# Binding a strand edge on an Intrasporangium biotin/lipoyl-containing protein

The site on this biotin/lipoyl-containing protein from Intrasporangium poses a problem of mixed chemistry. A strand edge and nearby loops offer polar backbone groups among largely nonpolar side chains, so a partner must satisfy hydrogen bonds while covering a greasy surface. All structures here are models, and all effects on binding are computed from them rather than measured.

Target sequence: MPRETLRRTPTARRLPAHVSGGAGAAGASRAADSTDRRVTAPFAGIVVPVVRVGDDVTPGQVVATIEAIKMEAAIMSPWAGTVARLVVAAHQPVEGGDVIAELR

Starting 93-residue minibinder: DDDDDDISLEIGPNPQYNFFGLRFRLDDDDKKNLKKIIRKSLKIVYKQLKRYLPDSPDPEELLSSIRMRIERKKDGGKDYLDFQFSFTDPDLQ

A model of the two together, with the target as the first chain:
Amino acid sequence: MPRETLRRTPTARRLPAHVSGGAGAAGASRAADSTDRRVTAPFAGIVVPVVRVGDDVTPGQVVATIEAIKMEAAIMSPWAGTVARLVVAAHQPVEGGDVIAELR
Amino acid sequence: DDDDDDISLEIGPNPQYNFFGLRFRLDDDDKKNLKKIIRKSLKIVYKQLKRYLPDSPDPEELLSSIRMRIERKKDGGKDYLDFQFSFTDPDLQ
């Protein structure tokens, strides 16, 4: 049966980080101990990543584009780092605030 | 990498970097009221800043930490208003 109650730290990840991260699996509290830097979508739309896992990025470098009605945005990394994960697939619909990429 | 070297900002050890690029397609009505588009773009960038800086104090201080460049461009026969937002605080995170 699920034995995660006592070793809860890693299980916070199977939900969005804000659901069970941080201070001892407090549901939707913020994920205060997140070590990865997350690049997020600025609004709802269709996203297309333009980097790959393992790419080095610098601050201000475009990591994805997003398109909505009459708007499109270059989603830029706020930080230097290496792309550790692409959370979305090309042409995937997202909501504002959804994570697009994680940097280390 | 424009020739615009951050306009007299102290460039010393605190580099300014682009944070967010937004392109708005302009139809004929939009061209008559660009202020409305600028205000909408500021709301969008403010929400994105709050996501990256959830503990930041108030909106006025947060917005004062960014620089906005606006350029009207034509691409593929369509008119756009391009926004480039730069963060002036080296501690974005």

The binder lays its second strand along target Lys70 to Ala74 and its second helix against target Val39 to Phe43. Each variant is compared with the parent, the best design so far. Target residues are labelled as such; all others are the binder's.

## 1. F20Y, R23Q and L92K

On the pairing strand, Phe20 rests on target Pro42 and Ala73, and Arg23 bonds backbone to backbone with target Glu72. Loop residue Leu92 has no stable contact. The predicted effect is strongly negative, and no reliable pose emerges. A hydroxyl in a nonpolar patch or a lost charge beside the glutamate could be responsible.

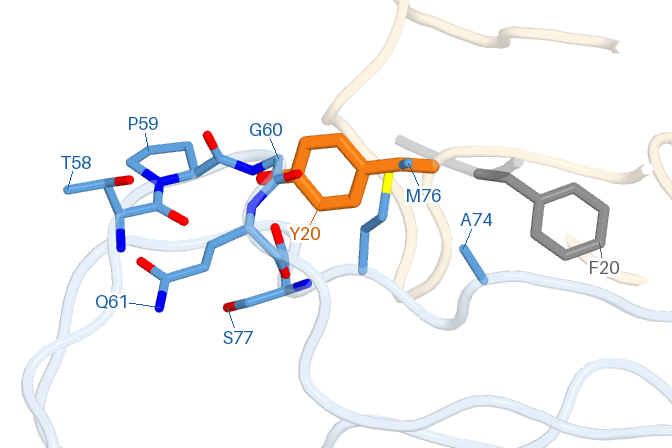
F20Y near target Ala74 and Met76, overlaid on the parent's pose, with the old side chain gray, the new orange and target residues blue. Dashes in these pictures mark polar contacts in a single prediction; only those that persist from model to model count as bonds in the text.

## 2. F24I and R51N

Strand residue Phe24 covers target Lys70 and Met71, while helical Arg51 bonds to the backbone of target Ala41. This variant is expected to be a weaker binder. Ile24 only grazes its partners, Asn51 bonds to target Thr40 instead, and Tyr52 loses its hold on target Val39 and Thr40. Either smaller side chain might loosen the fit.

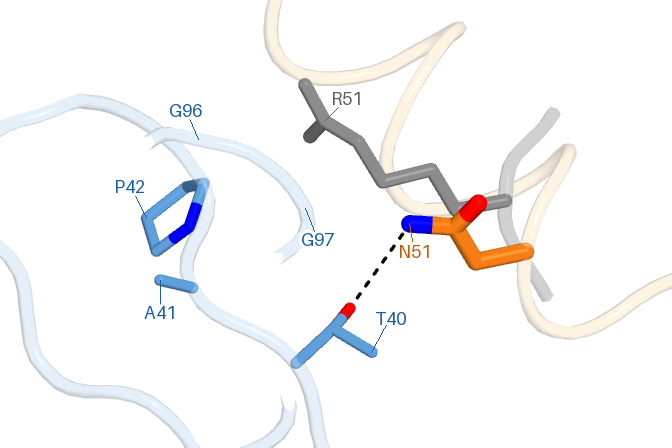
R51N beside target Thr40, Ala41 and Gly97.

## 3. L92Y and Q93Y

Neither Leu92 nor Gln93, at the binder's tail, touches the target steadily. The pair is predicted to be harmless and is not kept. The tyrosines find no lasting partner, although Leu22 now meets target Met71.

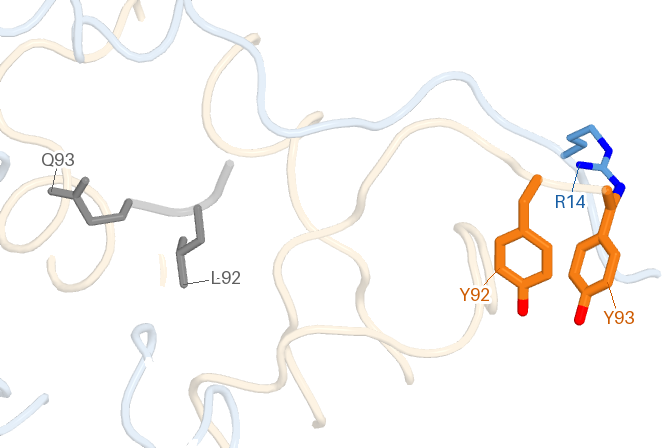
L92Y and Q93Y with target Arg14.

## 4. L9F and L53F

Leu9 in the first strand and Leu53 just after the second helix both lack steady target contacts. The substitutions are predicted to improve binding, and the variant becomes the parent. Neither phenylalanine engages the target. Leu22 reaches target Met71, but it did so in variant 3 without benefit, so the contacts leave the gain unexplained.

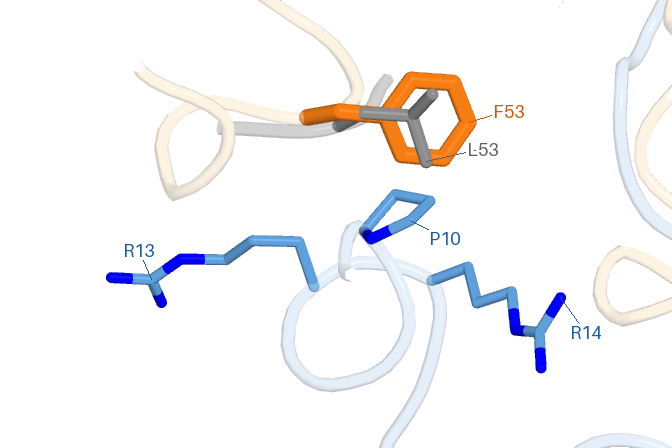
L53F with target Pro10, Arg13 and Arg14.

## 5. F20H, R23E and F24V

Along the pairing strand, Phe20 contacts target Pro42 and Ala73, Arg23 pairs with target Glu72, and Phe24 lies on target Met71. A much weaker binder is expected, with no dependable pose. Plausibly, the variant both thins the nonpolar cover and sets like charges together.

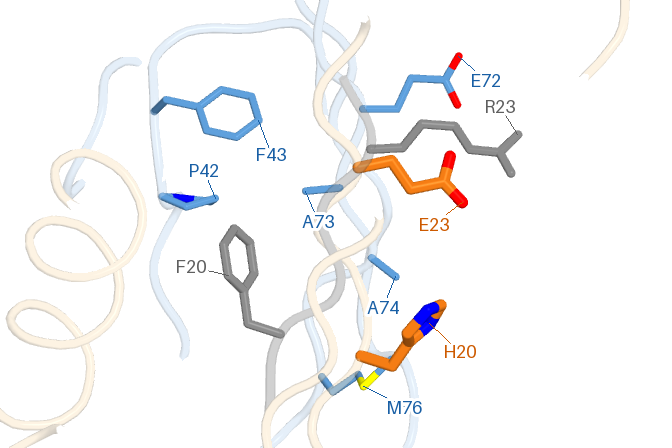
F20H and R23E on the parent's pose, near target Pro42 and Glu72.

## 6. E61N and S65G

Glu61 and Ser65 sit in the third helix without persistent target partners. Predicted binding is essentially unchanged, and the parent stays. The replacements are equally uninvolved, which probably explains the tolerance.

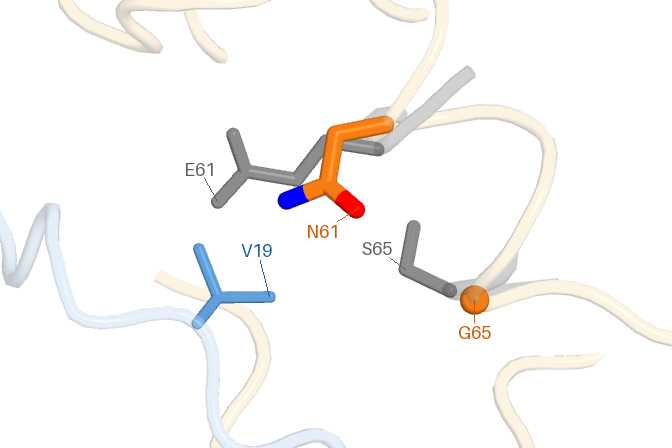
E61N and S65G with target Val19.

## 7. R51L, Y52K and D91Y

Arg51 bonds to the backbone of target Ala41. Its helical neighbour Tyr52 bonds to that of target Thr40 and nestles against target Val39, Pro78 and Trp79, while Asp91 merely brushes target Thr11. The combination is predicted to be very harmful, and the model cannot place the binder with confidence. Trading a ring for a charge in that nonpolar pocket is one likely cause.

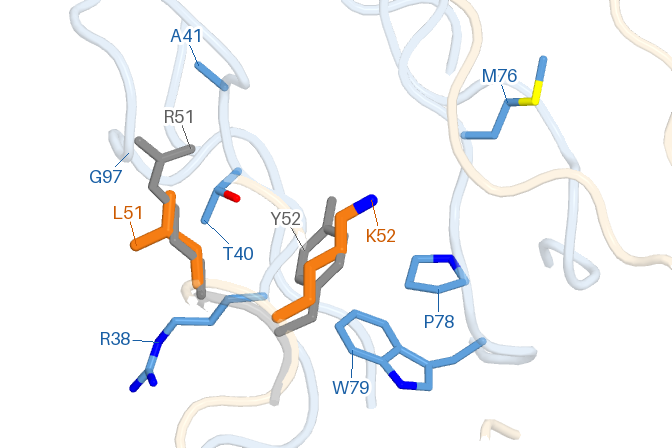
R51L and Y52K on the parent's pose, near target Thr40, Ala41, Pro78 and Trp79.

## 8. F20L and G21A

Phe20 lies against target Pro42 and Ala73, and Gly21 shares a backbone hydrogen bond with target Ala74. The predicted effect is positive, and both substitutions are carried forward. Leu20 touches target Pro42 and Ile75, and Ala21 preserves the bond, although Asn18 and Leu22 lose contacts. Leucine may fit more closely, or alanine may steady a strand that glycine leaves flexible.

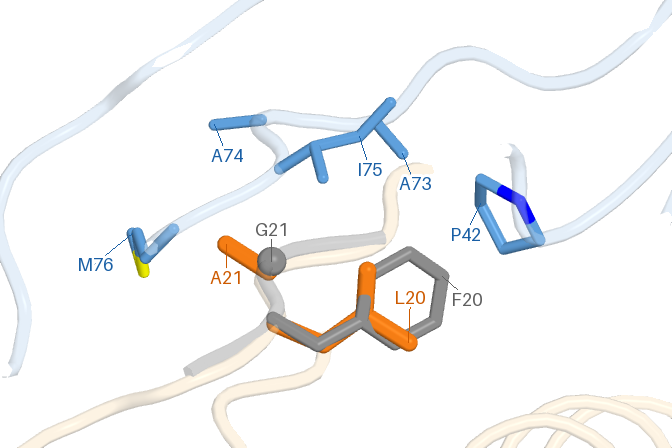
F20L and G21A facing target Pro42, Ala74 and Ile75.

## 9. R51N and F87A

Arg51 contacts target Ala41 and Gly97; Phe87, in the fourth strand, leans on target Pro78. The exchange is predicted to be harmless but is not adopted. Asn51 settles against target Thr40, Phe53 takes over at target Pro78, and Tyr52 moves its hydrogen bond to target Met76. Such compensation suggests that F24I was the greater liability in variant 2.

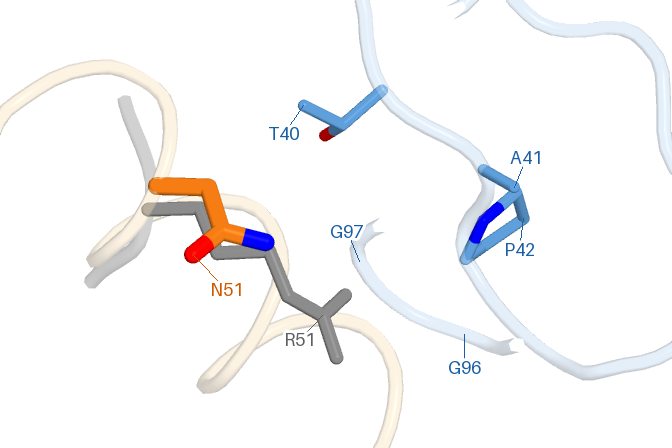
R51N near target Thr40 and Gly97.

## 10. N18R, Y52N and S64R

Strand residue Asn18 touches target Met76, Tyr52 occupies its pocket, and helical Ser64 skims target Leu15. Together the substitutions are predicted to impair binding. Arg18 keeps its contact and Arg64 has none, while Asn52 retains only target Trp79. Asparagine seems too small to replace the ring.

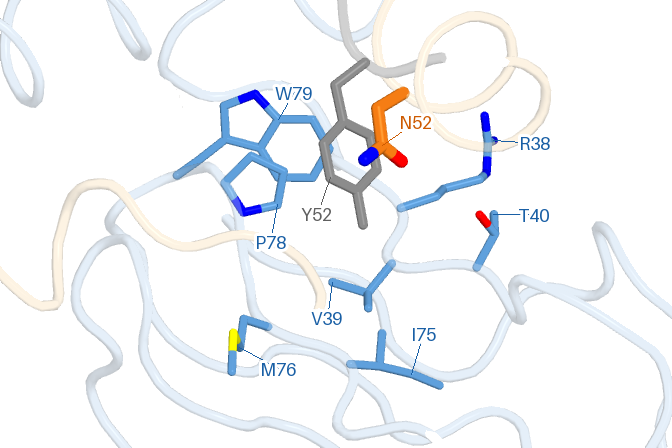
Y52N among target Val39, Thr40, Pro78 and Trp79.

## 11. L20F and F24Q

Leu20 sits on target Pro42 and Ile75, and Phe24 on target Met71. The predicted effect is sharply negative, leaving no trustworthy pose. Earlier parents accommodated Phe20, so suspicion falls on the polar glutamine facing methionine.

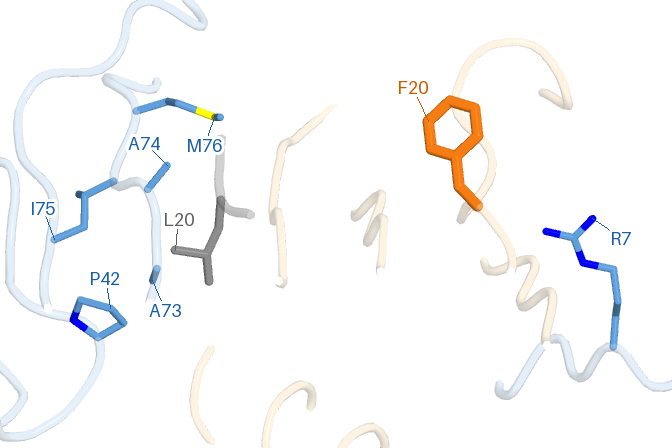
L20F on the parent's pose, near target Pro42 and Ile75.

## 12. Y17V and L22K

Tyr17, early in the pairing strand, spans target Pro59, Gly60 and Pro78 and bonds to the backbone of the last. Leu22 lightly touches target Phe43, Glu72 and Ala73. The variant is expected to be a far weaker binder, and its placement is uncertain. Losing the tyrosine's reach or burying a lysine could each account for this.

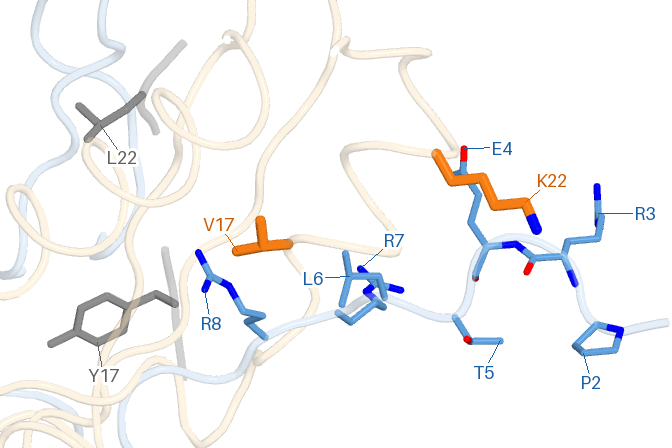
Y17V and L22K on the parent's pose, with target Pro2 to Arg8.

## 13. R23H and L34F

Arg23 pairs with and lies against target Glu72; Leu34, in the second helix, has no regular target contact. These substitutions are predicted to impair binding severely. Yet His23 keeps both interactions, and Phe34 adds none. Phe87 leaves target Pro78, a loss tolerated in variant 9. Weaker charge attraction or disturbed internal packing is possible, but the contacts do not explain so large a drop.

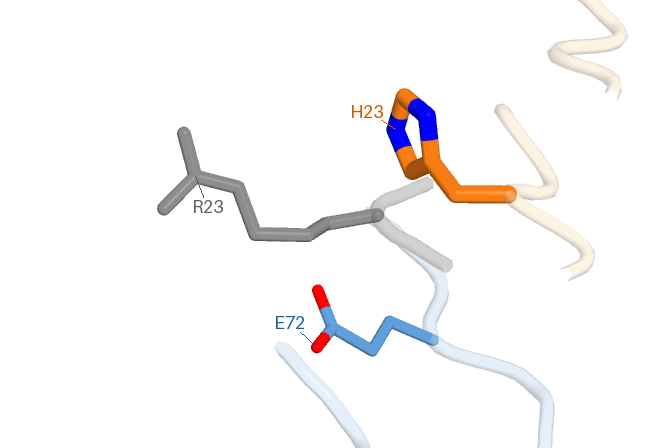
R23H beside target Glu72.

## 14. L42I, D58H and E61K

Helical Leu42 has no steady target partner, loop residue Asp58 grazes target Leu15, and Glu61 touches target Pro16. The predicted effect is neutral, so the parent stands. None of the replacements holds a contact, suggesting that these peripheral touches contribute little.

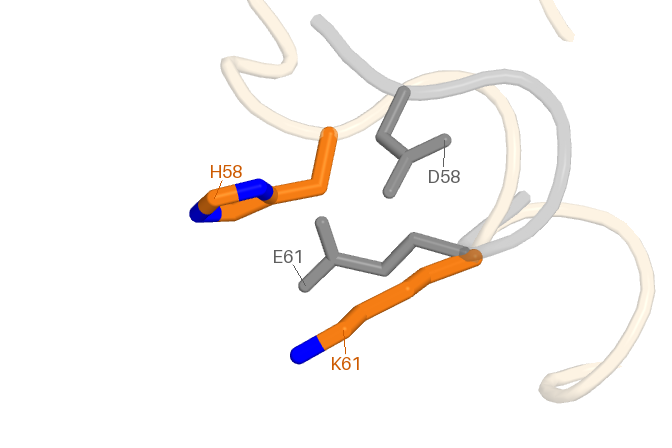
D58H and E61K, with no target residue close enough to draw.

## 15. L22I, F24W and Y46K

Leu22 makes only glancing contacts, Phe24 covers target Met71, and helical Tyr46 has no lasting target contact. The set is predicted to be helpful and forms the new parent. Ile22 and Trp24 both press on target Met71, while Lys46 remains uninvolved. A strand-favoring isoleucine and a broader ring may enclose the methionine better, though their contributions cannot be separated.

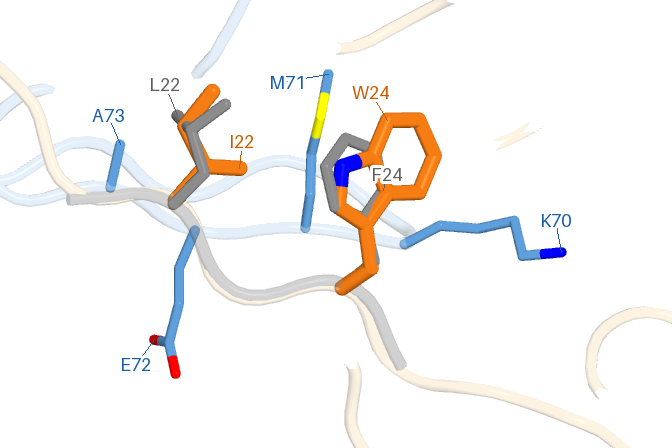
L22I and F24W around target Met71.

## 16. R51N and F53N

Arg51 contacts target Ala41 and Gly97, and Phe53 just reaches target Trp79. No appreciable change in binding is predicted, and neither substitution is retained. Asn51 makes only faint contacts, Asn53 makes none steadily, and Leu20 slips off target Ile75. Both replaced side chains appear dispensable here.

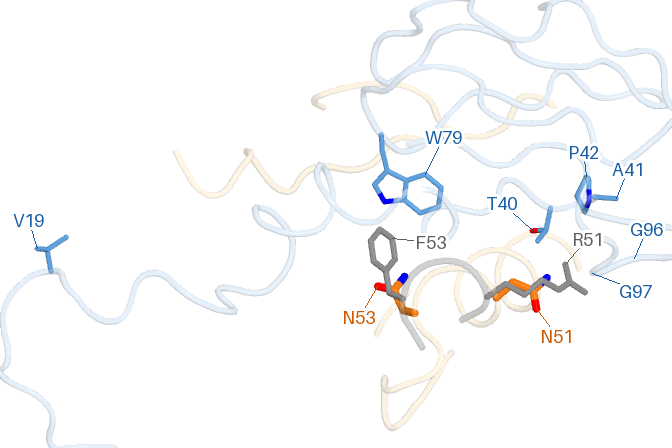
R51N and F53N near target Thr40, Gly97 and Trp79.

## 17. Y52N and F53H

Tyr52 fills its pocket and bonds to target Thr40, with Phe53 at the margin by target Trp79. A weaker binder is expected. His53 stays marginal, while Asn52 keeps target Pro78 and Trp79 but loses target Val39 and the hydrogen bond. Tyr17 and Phe87 also lose interactions with target Pro78. Since position 53 has just tolerated asparagine, the missing tyrosine is the likelier cause.

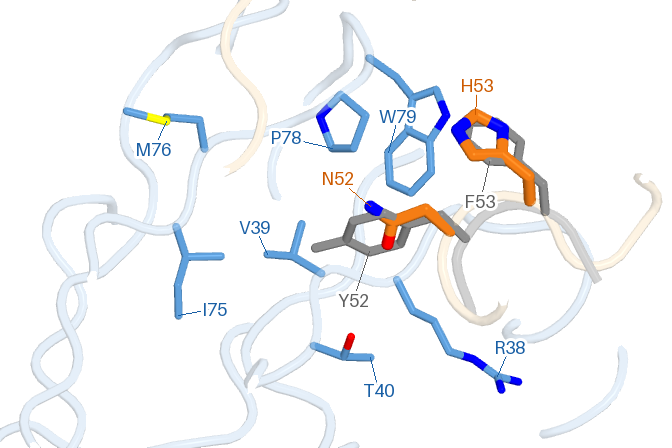
Y52N and F53H by target Val39, Pro78 and Trp79.

## 18. D6E and N18R

Asp6, near the amino terminus, has no stable target contact, and Asn18 touches target Met76. The pair is predicted to be harmless, and the parent is kept. Arg18 maintains the contact, which further implicates Y52N in variant 10.

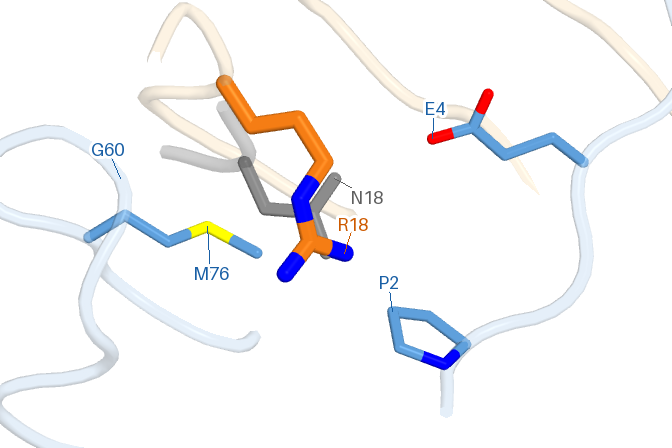
N18R near target Gly60 and Met76.

## 19. R25N and Q48P

Arg25 pairs through its backbone with target Lys70. Helical Gln48 bonds to the backbone and side chain of target Thr40 and rests on target Pro42. The predicted effect is negative, and the parent stays. Asn25 preserves the pairing, but Pro48 loses its contacts. Arg51 and Tyr52 also give up their hydrogen bonds, and Arg51 approaches the like-charged target Arg38. Proline probably both removes the bonding amide and distorts the helix.

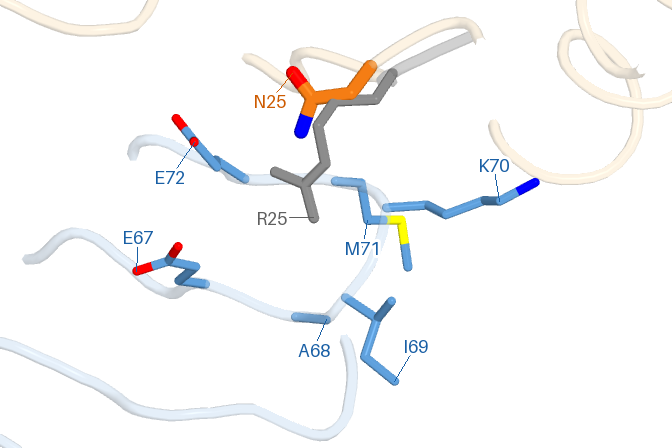
R25N beside target Lys70 and Met71.

## What the target asks of a binder

The best design is variant 15, which carries L9F, F20L, G21A, L22I, F24W, Y46K and L53F. It has a confidently modelled interface and is expected to be a much stronger binder than the starting design.

Final sequence: DDDDDDISFEIGPNPQYNFLAIRWRLDDDDKKNLKKIIRKSLKIVKKQLKRYFPDSPDPEELLSSIRMRIERKKDGGKDYLDFQFSFTDPDLQ

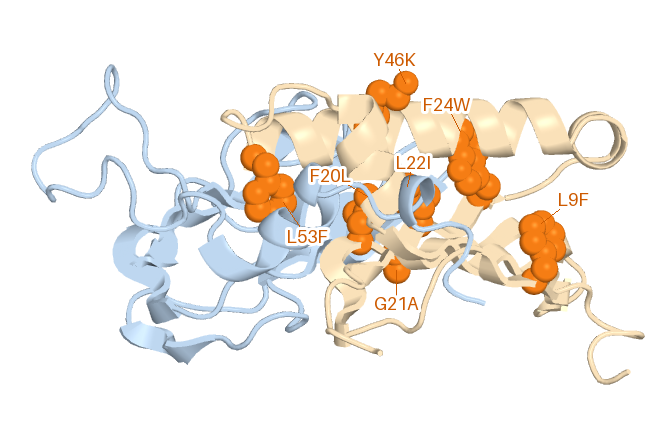
The final complex, with the target pale blue, the binder pale orange and the substituted side chains as orange spheres.

The predictions favor a strand whose backbone at positions 19, 21, 23 and 25 pairs with target Met76, Ala74, Glu72 and Lys70. Between these, they favor nonpolar side chains: leucine at 20 against target Pro42 and Ile75, and isoleucine at 22 with a large aromatic at 24 over target Met71. Tyr17 and Arg23 appear worth keeping, though neither is tested alone. Asp27 and Asp30, which form salt bridges with target Lys70, are never varied.

On the helix, the predictions favor Gln48 for hydrogen bonding to target Thr40 and Tyr52 for the pocket of target Val39, Pro78 and Trp79, with the unvaried Ile44 adding nonpolar cover. Positions 18, 51 and 53 and the tail appear more permissive. The predictions argue against polar or charged residues at 20, 22, 24 and 52, smaller side chains at 24 and 52, and proline at 48.